Researcher: The target is a Rieske domain-containing protein from Gammaproteobacteria.

Target sequence: MNEWINVIAVSALPEGERHLTMAKGHPILIFNLEGNFYAIEDCCTHQGLPLSDGELQGNEITCPFHGAKFNIITGEVTEPPAFENLITFETRVIEGMLQILI

Starting antibody Fv, each chain numbered sequentially: VH: QVQLVESGGGVVQPGRSLRLSCASSGFTFSSHDMHWVRQPPGKGLEWVAFIIDNGSKKYYSDSVKGRFTISRDNSKNTVYLQMNSLRAEDTALYYCARKMEGGRYANDMDYWGQGTLVTVSS VL: EIVLTQSPSSLSASVQDRVTITCRASQVVYYPLAWFQQKPGKAPKLLIYATDKLQSGVPSRFRGSGSGTDFTLTISSLQPEDFATYYCQQFDSDSWTFGGGTKVDIK

This is the structural model for those sequences.
């Protein structure tokens, strides 16, 4: 059963920033993009290497190792060499606390 | 059968250079990232360097950064380690290892060679 | 830099014993952990990847678990071929680190 888990105070994740956390054995990367929070598994589907240092342009993150690209909102792979979508997690804000559903 | 065979080890004086080679067979070398890992005699494992499949990105442990260079020649199925300014603490058995292919969380070294010994002594 | 501290550094056990080896990180580890087995004079073999996944050909008596800073390798019923040195290994974006090793000897 999925549940809402506290991650970080919204005040600690300003617009344009990202936050790496771990929940239920998943490395999770969370972005504040124009006041909206998006959460993806921090694991490129190409070779399993981290996306955390990847460049974000608009809503598209580039894996810093092999250059695969993904939409951080939908998880959709947008450029090879990855061919599988990322795992995404729902987010919400309750009383100033960012939560993810996992 | 996946095989990795290291060569180029030997006895050298401090401050000198040595180049290691790792020849591979039994898999599509050009689709795999590669590592060098060393083990001083009687001691534990220490990661040295990593190179991605096309060779365009390279990463080094702090202990060798600036002195060692990893490279690869995909036409020869070979990864190299150029070791400059060698020190006594670089004395170790040097392994090459293949990064585990594909999949989520696959960040590990699934096949290793038998190693080549580098001894740095006066 | 993340330091992995394995406990114990060595242990003695009998065949069919349950053996537990711990790996403690100096900081939270955000990425899955690996375990390697190494017999004297041989290259290491990958045993566990992604914290708890068995590599192909590894017997089910091996189990990995943990998250954050604390990870374990458990051998539920030790066999003669399991006497070896075991290493944990993590990566953090652009760096890989091994634990100091745990030697498992015959009692």
């Amino acid at each position: 059963m999925n549940e809402w888990i506290n991650v970080i105070a919204v005040s600690a994740l300003p617009e344009g920033e990202r936050h790496l956390t771990m929940a239920k054995g998943h490395p999770i990367l969370i972005f504040n993009l124009e006041g909206n929070f998006y959460a993806i598994e921090d694991c490129c589907t190409h070779q399993g290497l981290p996306l955390s240092d990847g460049e974000l342009q608009g809503n598209e993150i580039t894996c810093p190792f092999h250059g695969a690209k993904f939409n951080i909102i939908t998880g959709e792979v947008t450029e090879p060499p990855a061919f599988e979508n990322l795992i995404t997690f729902e987010t919400r804000v309750i009383e100033g606390m960012l939560q993810i559903l996992i | 059968q996946v095989q990795l065979v290291e060569s180029g080890g030997g006895v050298v004086q401090p401050g000198r250079s040595l180049r290691l080679s790792c020849a591979s067979s039994g898999f599509t070398f050009s689709s795999h990232d590669m590592h060098w890992v060393r083990q001083p005699p009687g001691k534990g494992l220490e990661w040295v360097a990593f190179i991605i499949d096309n060779g365009s990105k390279k990463y080094y442990s702090d202990s060798v950064k600036g002195r060692f260079t990893i490279s690869r020649d995909n036409s020869k199925n070979t990864v190299y380690l150029q070791m400059n300014s060698l020190r006594a603490e670089d004395t170790a058995l040097y392994y090459c290892a293949r990064k585990m292919e594909g999949g989520r969380y696959a960040n590990d070294m699934d096949y290793w060679g038998q190693g080549t010994l580098v001894t740095v002594s006066s | 830099e993340i330091v992995l501290t394995q406990s114990p550094s060595s242990l003695s056990a009998s065949v069919q014993d349950r053996v537990t080896i711990t790996c403690r990180a100096s900081q939270v580890v955000y990425y899955p952990l690996a375990w390697f087995q190494q017999k004297p004079g041989k290259a290491p073999k990958l045993l566990i990847y992604a914290t708890d996944k068995l590599q192909s050909g590894v017997p089910s008596r091996f189990r990995g678990s943990g998250s954050g800073t604390d990870f374990t390798l458990t051998i539920s019923s030790l066999q003669p071929e399991d006497f070896a040195t075991y290493y944990c290994q993590q990566f953090d974006s652009d760096s890989w680190t091994f634990g100091g090793g745990t030697k498992v000897d015959i009692k």

Modeller: Every structure and binding outcome here is predicted rather than measured.

Researcher: What happens with heavy I to Q at position 52 and light Y to P at position 30?

Modeller: Heavy I52 rests against target F65 and H66, and light Y30 against target L20, T21 and M22. Computed binding drops sharply, and no reliable pose emerges. Losing nonpolar contact at two separate patches may be responsible.

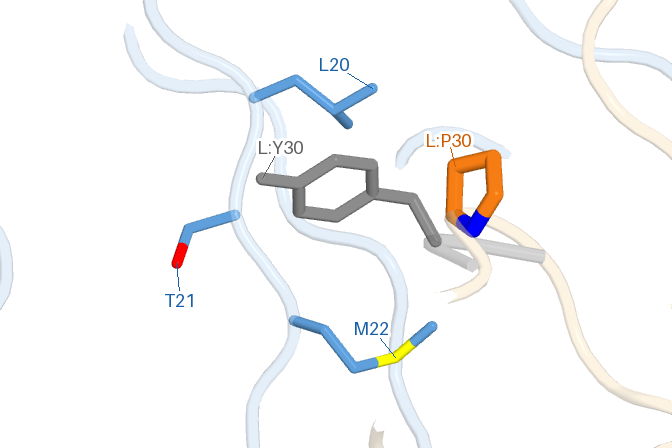
Light Y to P at position 30 beside target L20, T21 and M22, with the old side chain gray, the new orange and target residues blue. The close-ups each come from a single predicted structure, whose polar contacts are dashed; the text counts only contacts that most of the models share.

Researcher: And light Y to F at position 31 with P to Y at 32?

Modeller: Y31 touches target L20, P27, D42 and P50 and hydrogen-bonds to D42 and S52; P32 has no lasting contact. The modelled interaction gets stronger, making this the incumbent. F31 lies against target P27, L49 and P50, while Y32 reaches P27 and C43 and hydrogen-bonds to E41. The added contacts plausibly outweigh the lost bonds.

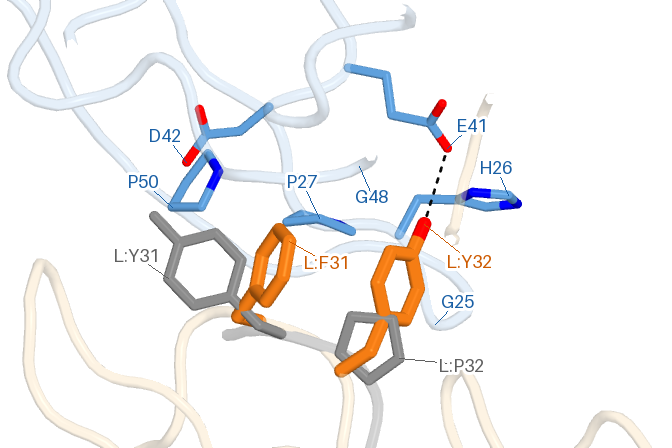
Light Y to F at position 31 and P to Y at 32, near target P27, E41 and P50.

Researcher: What about heavy R to N at position 104, with light V to I at 29, F to I at 31 and S to H at 93?

Modeller: R104 forms salt bridges with target E41 and E84, bonds to N85's backbone and touches I87. V29 grazes target M22, F31 covers P27, L49 and P50, and S93 bonds to D53. The predicted loss is large. H93 keeps that bond, but N104 and I29 lack steady contacts, and I31 touches M22 and P27. Losing the charge pairs and ring probably contributes.

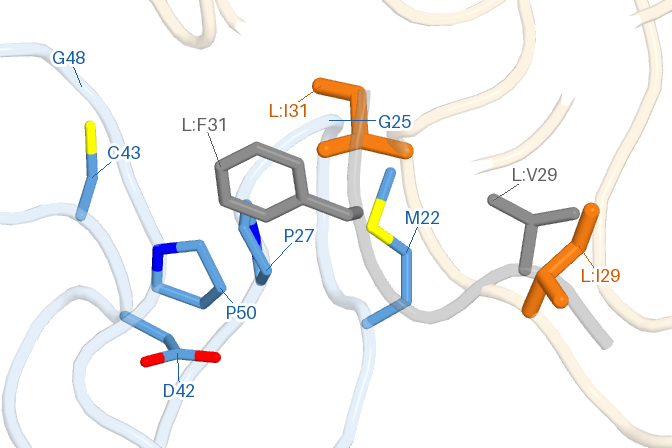
Light F to I at position 31 and V to I at 29, near target M22, P27 and P50.

Researcher: Heavy K to Y at position 57, with light W to F at 96?

Modeller: K57 hydrogen-bonds to the backbone of target P64, and W96 brushes L49. This variant is far inferior by the score, with no dependable placement. Tyrosine may be unable to reproduce lysine's flexible reach.

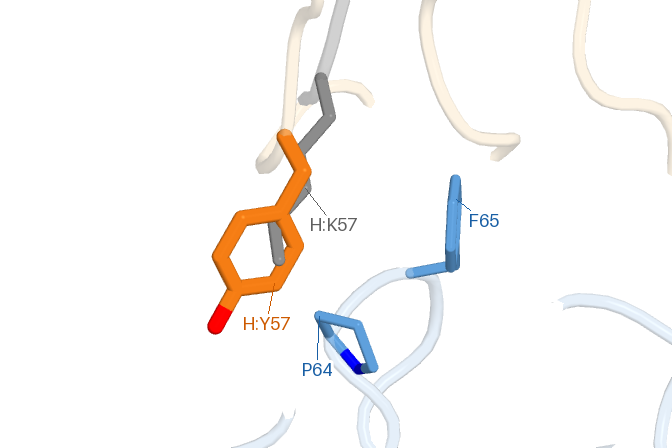
Heavy K to Y at position 57, beside target P64 and F65.

Researcher: Heavy I to K at position 52, plus light Y to H at 30?

Modeller: I52 contacts target H66; Y30 contacts L20 and T21. Computed binding falls steeply, leaving the pose uncertain. These positions have now changed together twice, so either could be the sensitive one.

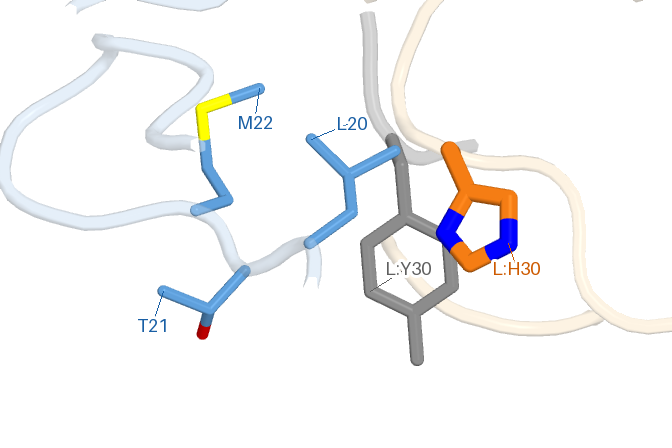
Light Y to H at position 30, beside target L20, T21 and M22.

Researcher: How do heavy A to G at position 106 and N to F at 107 fare?

Modeller: A106 skims target Q47 and G48, and N107 hydrogen-bonds to G48's backbone. The modelled interaction gets much weaker. F107 touches target G48 and L49 but cannot make that side-chain bond, and glycine may loosen CDR-H3.

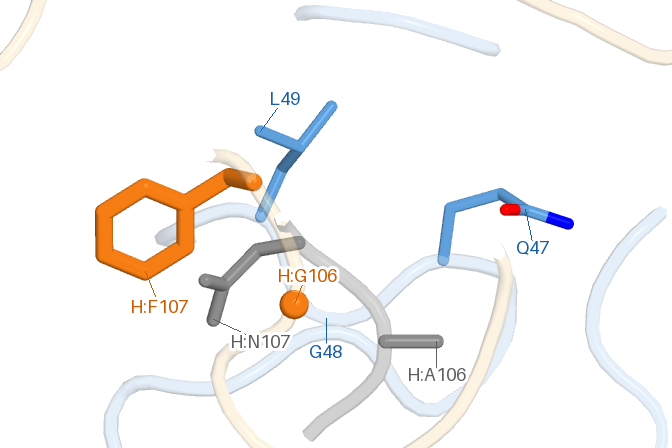
Heavy N to F at position 107 and A to G at 106, near target Q47, G48 and L49.

Researcher: Heavy F to A at position 50, with light F to H at 91?

Modeller: Both rings touch target F65, and F91 also meets P50. There is a predicted loss. A50 loses contact and H91 keeps only target P50, suggesting that F65 needs nonpolar cover.

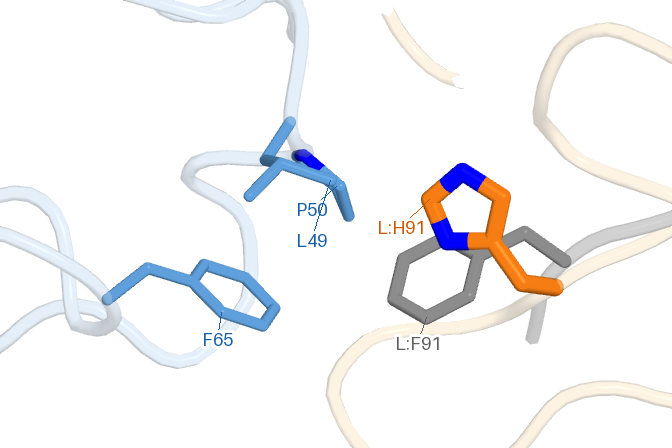
Light F to H at position 91, near target L49, P50 and F65.

Researcher: Take heavy S to D at position 31, K to S at 99, R to K at 104 and Y to L at 105.

Modeller: S31 grazes target Q47, K99 bonds to Q47 and touches L49, R104 pairs with E41 and E84, and Y105 bonds to E41. Computed binding goes far down, without a trustworthy pose. Several polar contacts are disturbed together, so no single cause stands out.

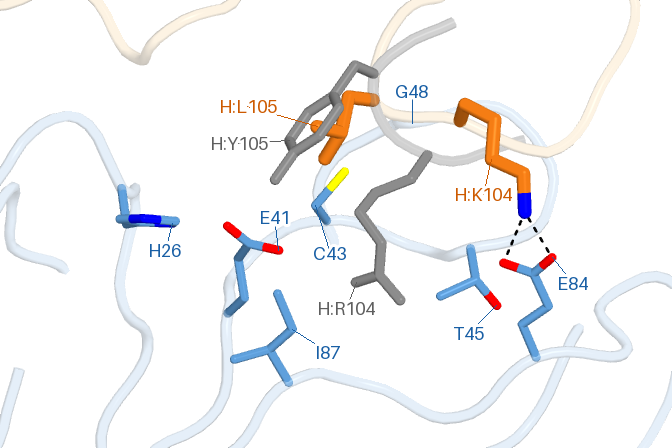
Heavy R to K at position 104 and Y to L at 105, near target E41 and E84.

Researcher: Heavy D to Y at position 33, with light F to W at 31?

Modeller: D33 hydrogen-bonds to target H66, and F31 sits on P27, L49 and P50. A large predicted loss follows, and the complex is unresolved. Either bulkier replacement could crowd its site.

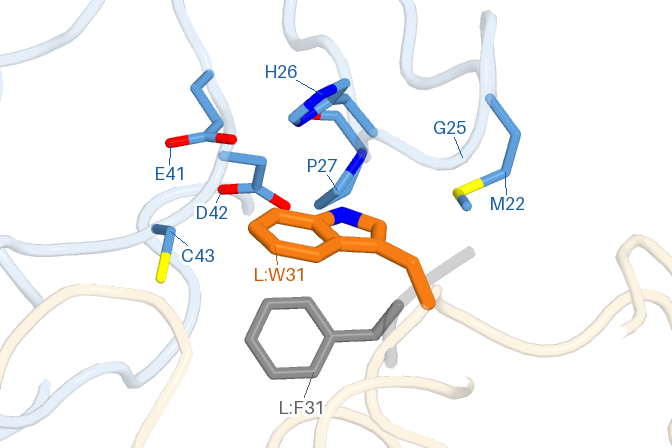
Light F to W at position 31, overlaid on the earlier pose near target P27, E41 and D42.

Researcher: What if heavy R to N at position 104 accompanies light F to Y at 31?

Modeller: R104 holds target E41 and E84, while F31 covers the P27 patch. The result is inferior by the score. Y31 regains bonds to target D42 and S52, but N104 only skims C43 and G48, and light Y32 loses its E41 bond. The restored bonds apparently cannot compensate.

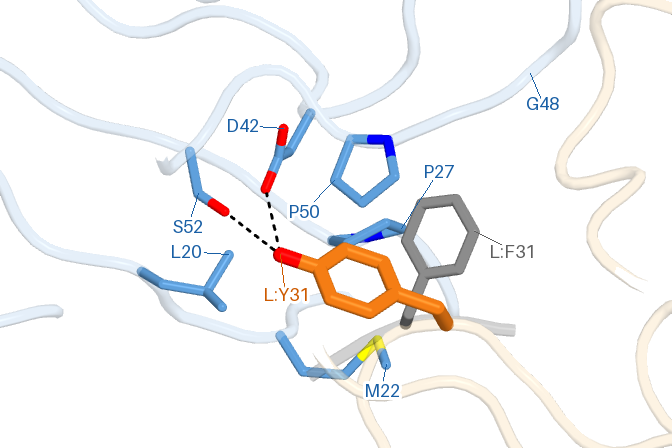
Light F to Y at position 31, near target P27, D42 and S52.

Researcher: Heavy R to T at position 104 and N to Q at 107, with light Y to F at 30 and F to I at 31?

Modeller: R104 supplies those salt bridges, N107 bonds to target G48, Y30 touches L20 and T21, and F31 spans P27, L49 and P50. The modelled interaction weakens greatly. Q107 and F30 largely preserve their contacts, but T104 merely brushes target C43, and I31 loses L49 and P50. Those two are the likelier causes.

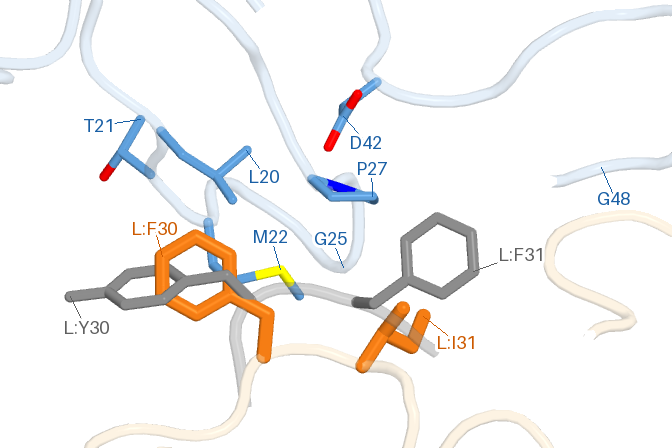
Light F to I at position 31 and Y to F at 30, near target L20, M22 and P27.

Researcher: Heavy Y to S at position 59, G to D at 102 and Y to H at 105, plus light S to Y at 93?

Modeller: Y59 leans on target F65, G102 grazes H46 and Q47, Y105 bonds to E41, and S93 to D53. Computed binding plunges, and no convincing pose forms. Reduced aromatic cover or extra negative charge near an acidic surface might explain it.

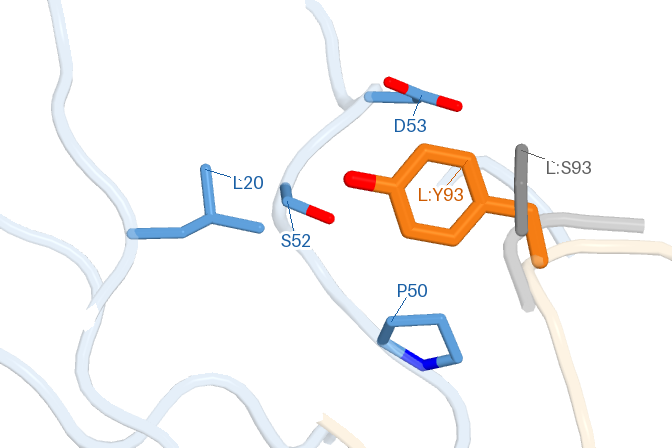
Light S to Y at position 93, near target P50, S52 and D53.

Researcher: Light Y to F at position 30 and F to L at 91?

Modeller: Y30 touches target L20 and T21; F91 touches P50 and F65. This brings a predicted gain and becomes the incumbent. F30 retains both contacts and L91 keeps P50, while heavy K57 and light D94 now meet target F65. That rearrangement may help, though the contacts offer no clear explanation.

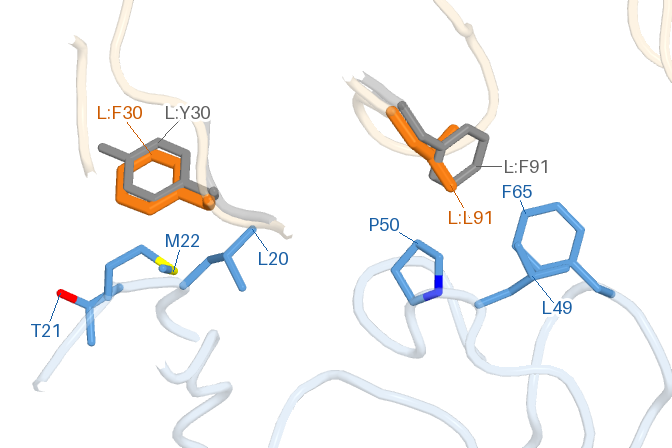
Light Y to F at position 30 and F to L at 91, near target L20, T21, P50 and F65.

Researcher: And light F to Y at position 30, with Y to L at 32?

Modeller: F30 contacts target L20 and T21, while Y32 touches P27 and C43 and bonds to E41. The variant is much inferior by the score. Y30 bonds to target S52, L32 touches only P50, and CDR-H3 loses bonds to target H46 and N85. The disturbance seems to spread across both chains.

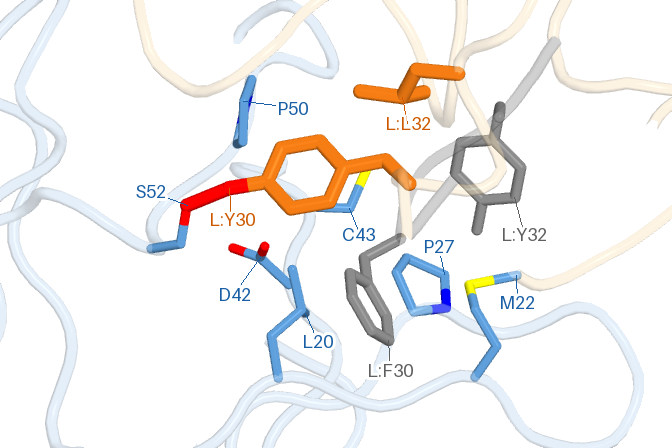
Light F to Y at position 30 and Y to L at 32, near target L20, P27 and P50.

Researcher: Heavy K to R at position 57, K to L at 99, G to P at 102 and G to A at 103?

Modeller: K57 bonds to target P64, K99 bonds to Q47, G102 skims H46 and Q47, and G103 makes backbone bonds with H46 and G48. Computed binding goes up, giving a new incumbent. R57 keeps its bond and adds packing on target P64, L99 touches Q47, P102 fits against H46 and Q47, and A103 retains the H46 bond. Replacing glycines may stiffen the loop, but no mutation earns individual credit.

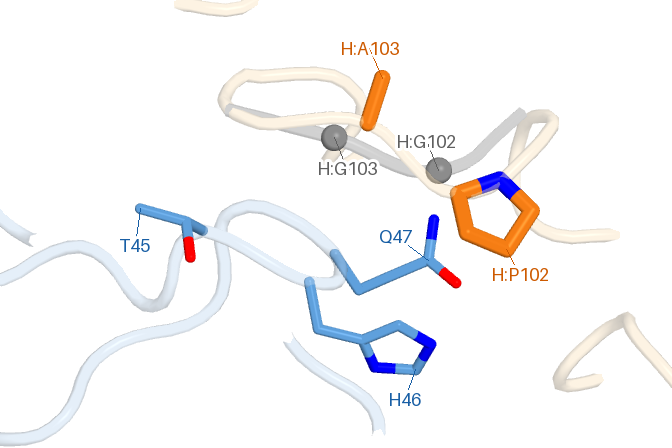
Heavy G to A at position 103 and G to P at 102, beside target T45, H46 and Q47.

Researcher: Heavy Y to W at position 59 and Y to F at 105, with light F to L at 30 and Y to V at 32?

Modeller: Y59 touches target F65, F30 touches L20 and T21, and both Y105 and Y32 bond to E41. Computed binding is essentially unchanged, so the incumbent stays. W59 and L30 keep their contacts, F105 lies on target P27, E41 and C43, and V32 disengages. Heavy R104 regains its E41 salt bridge, perhaps offsetting the lost hydrogen bonds.

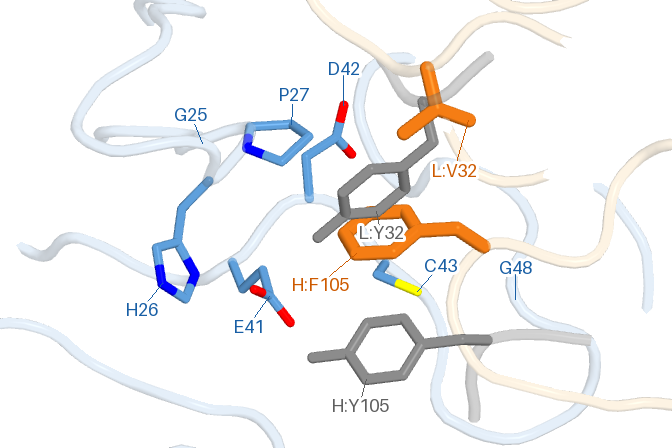
Heavy Y to F at position 105 and light Y to V at 32, near target P27, E41 and C43.

Researcher: Which design comes out best?

Modeller: The one carrying heavy R57, L99, P102 and A103 with light F30, F31, Y32 and L91. It is far superior to the start by the score, with a confidently predicted interface.

Final sequence: VH: QVQLVESGGGVVQPGRSLRLSCASSGFTFSSHDMHWVRQPPGKGLEWVAFIIDNGSRKYYSDSVKGRFTISRDNSKNTVYLQMNSLRAEDTALYYCARLMEPARYANDMDYWGQGTLVTVSS VL: EIVLTQSPSSLSASVQDRVTITCRASQVVFFYLAWFQQKPGKAPKLLIYATDKLQSGVPSRFRGSGSGTDFTLTISSLQPEDFATYYCQQLDSDSWTFGGGTKVDIK

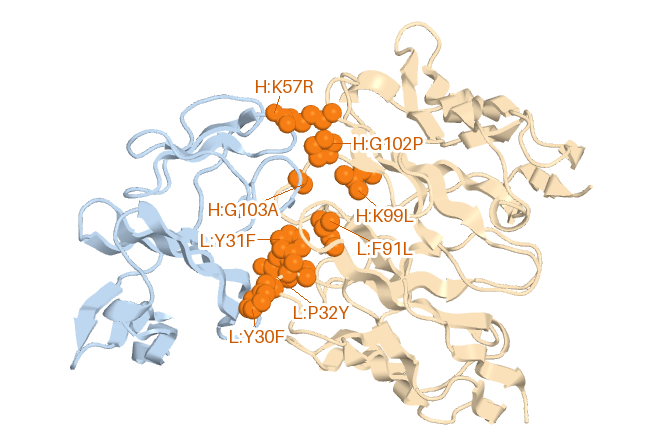
The final complex, with the target pale blue, the binder pale orange and side chains differing from the start as orange spheres.

Researcher: What does this target want from a binder?

Modeller: The predictions favor nonpolar cover of target F65 and H66 by heavy F50, I52 and Y59, with heavy D33 bonding to H66 and R57 to P64's backbone. CDR-H3 should follow target H46 to G48 through backbone bonds and a hydrogen-bond donor at heavy 107, with R104 facing the target's glutamates.

On the light chain, they favor hydrophobic residues at 30 for target L20 and at 91 for P50, and phenylalanine at 31 for P27, L49 and P50. Light Y32 and heavy Y105 suit target E41, though their hydroxyls appear dispensable in some combinations.

Avoid replacing heavy R104, putting polar residues at heavy 52, or resizing light F31. Each accompanies predicted losses, although always alongside other mutations.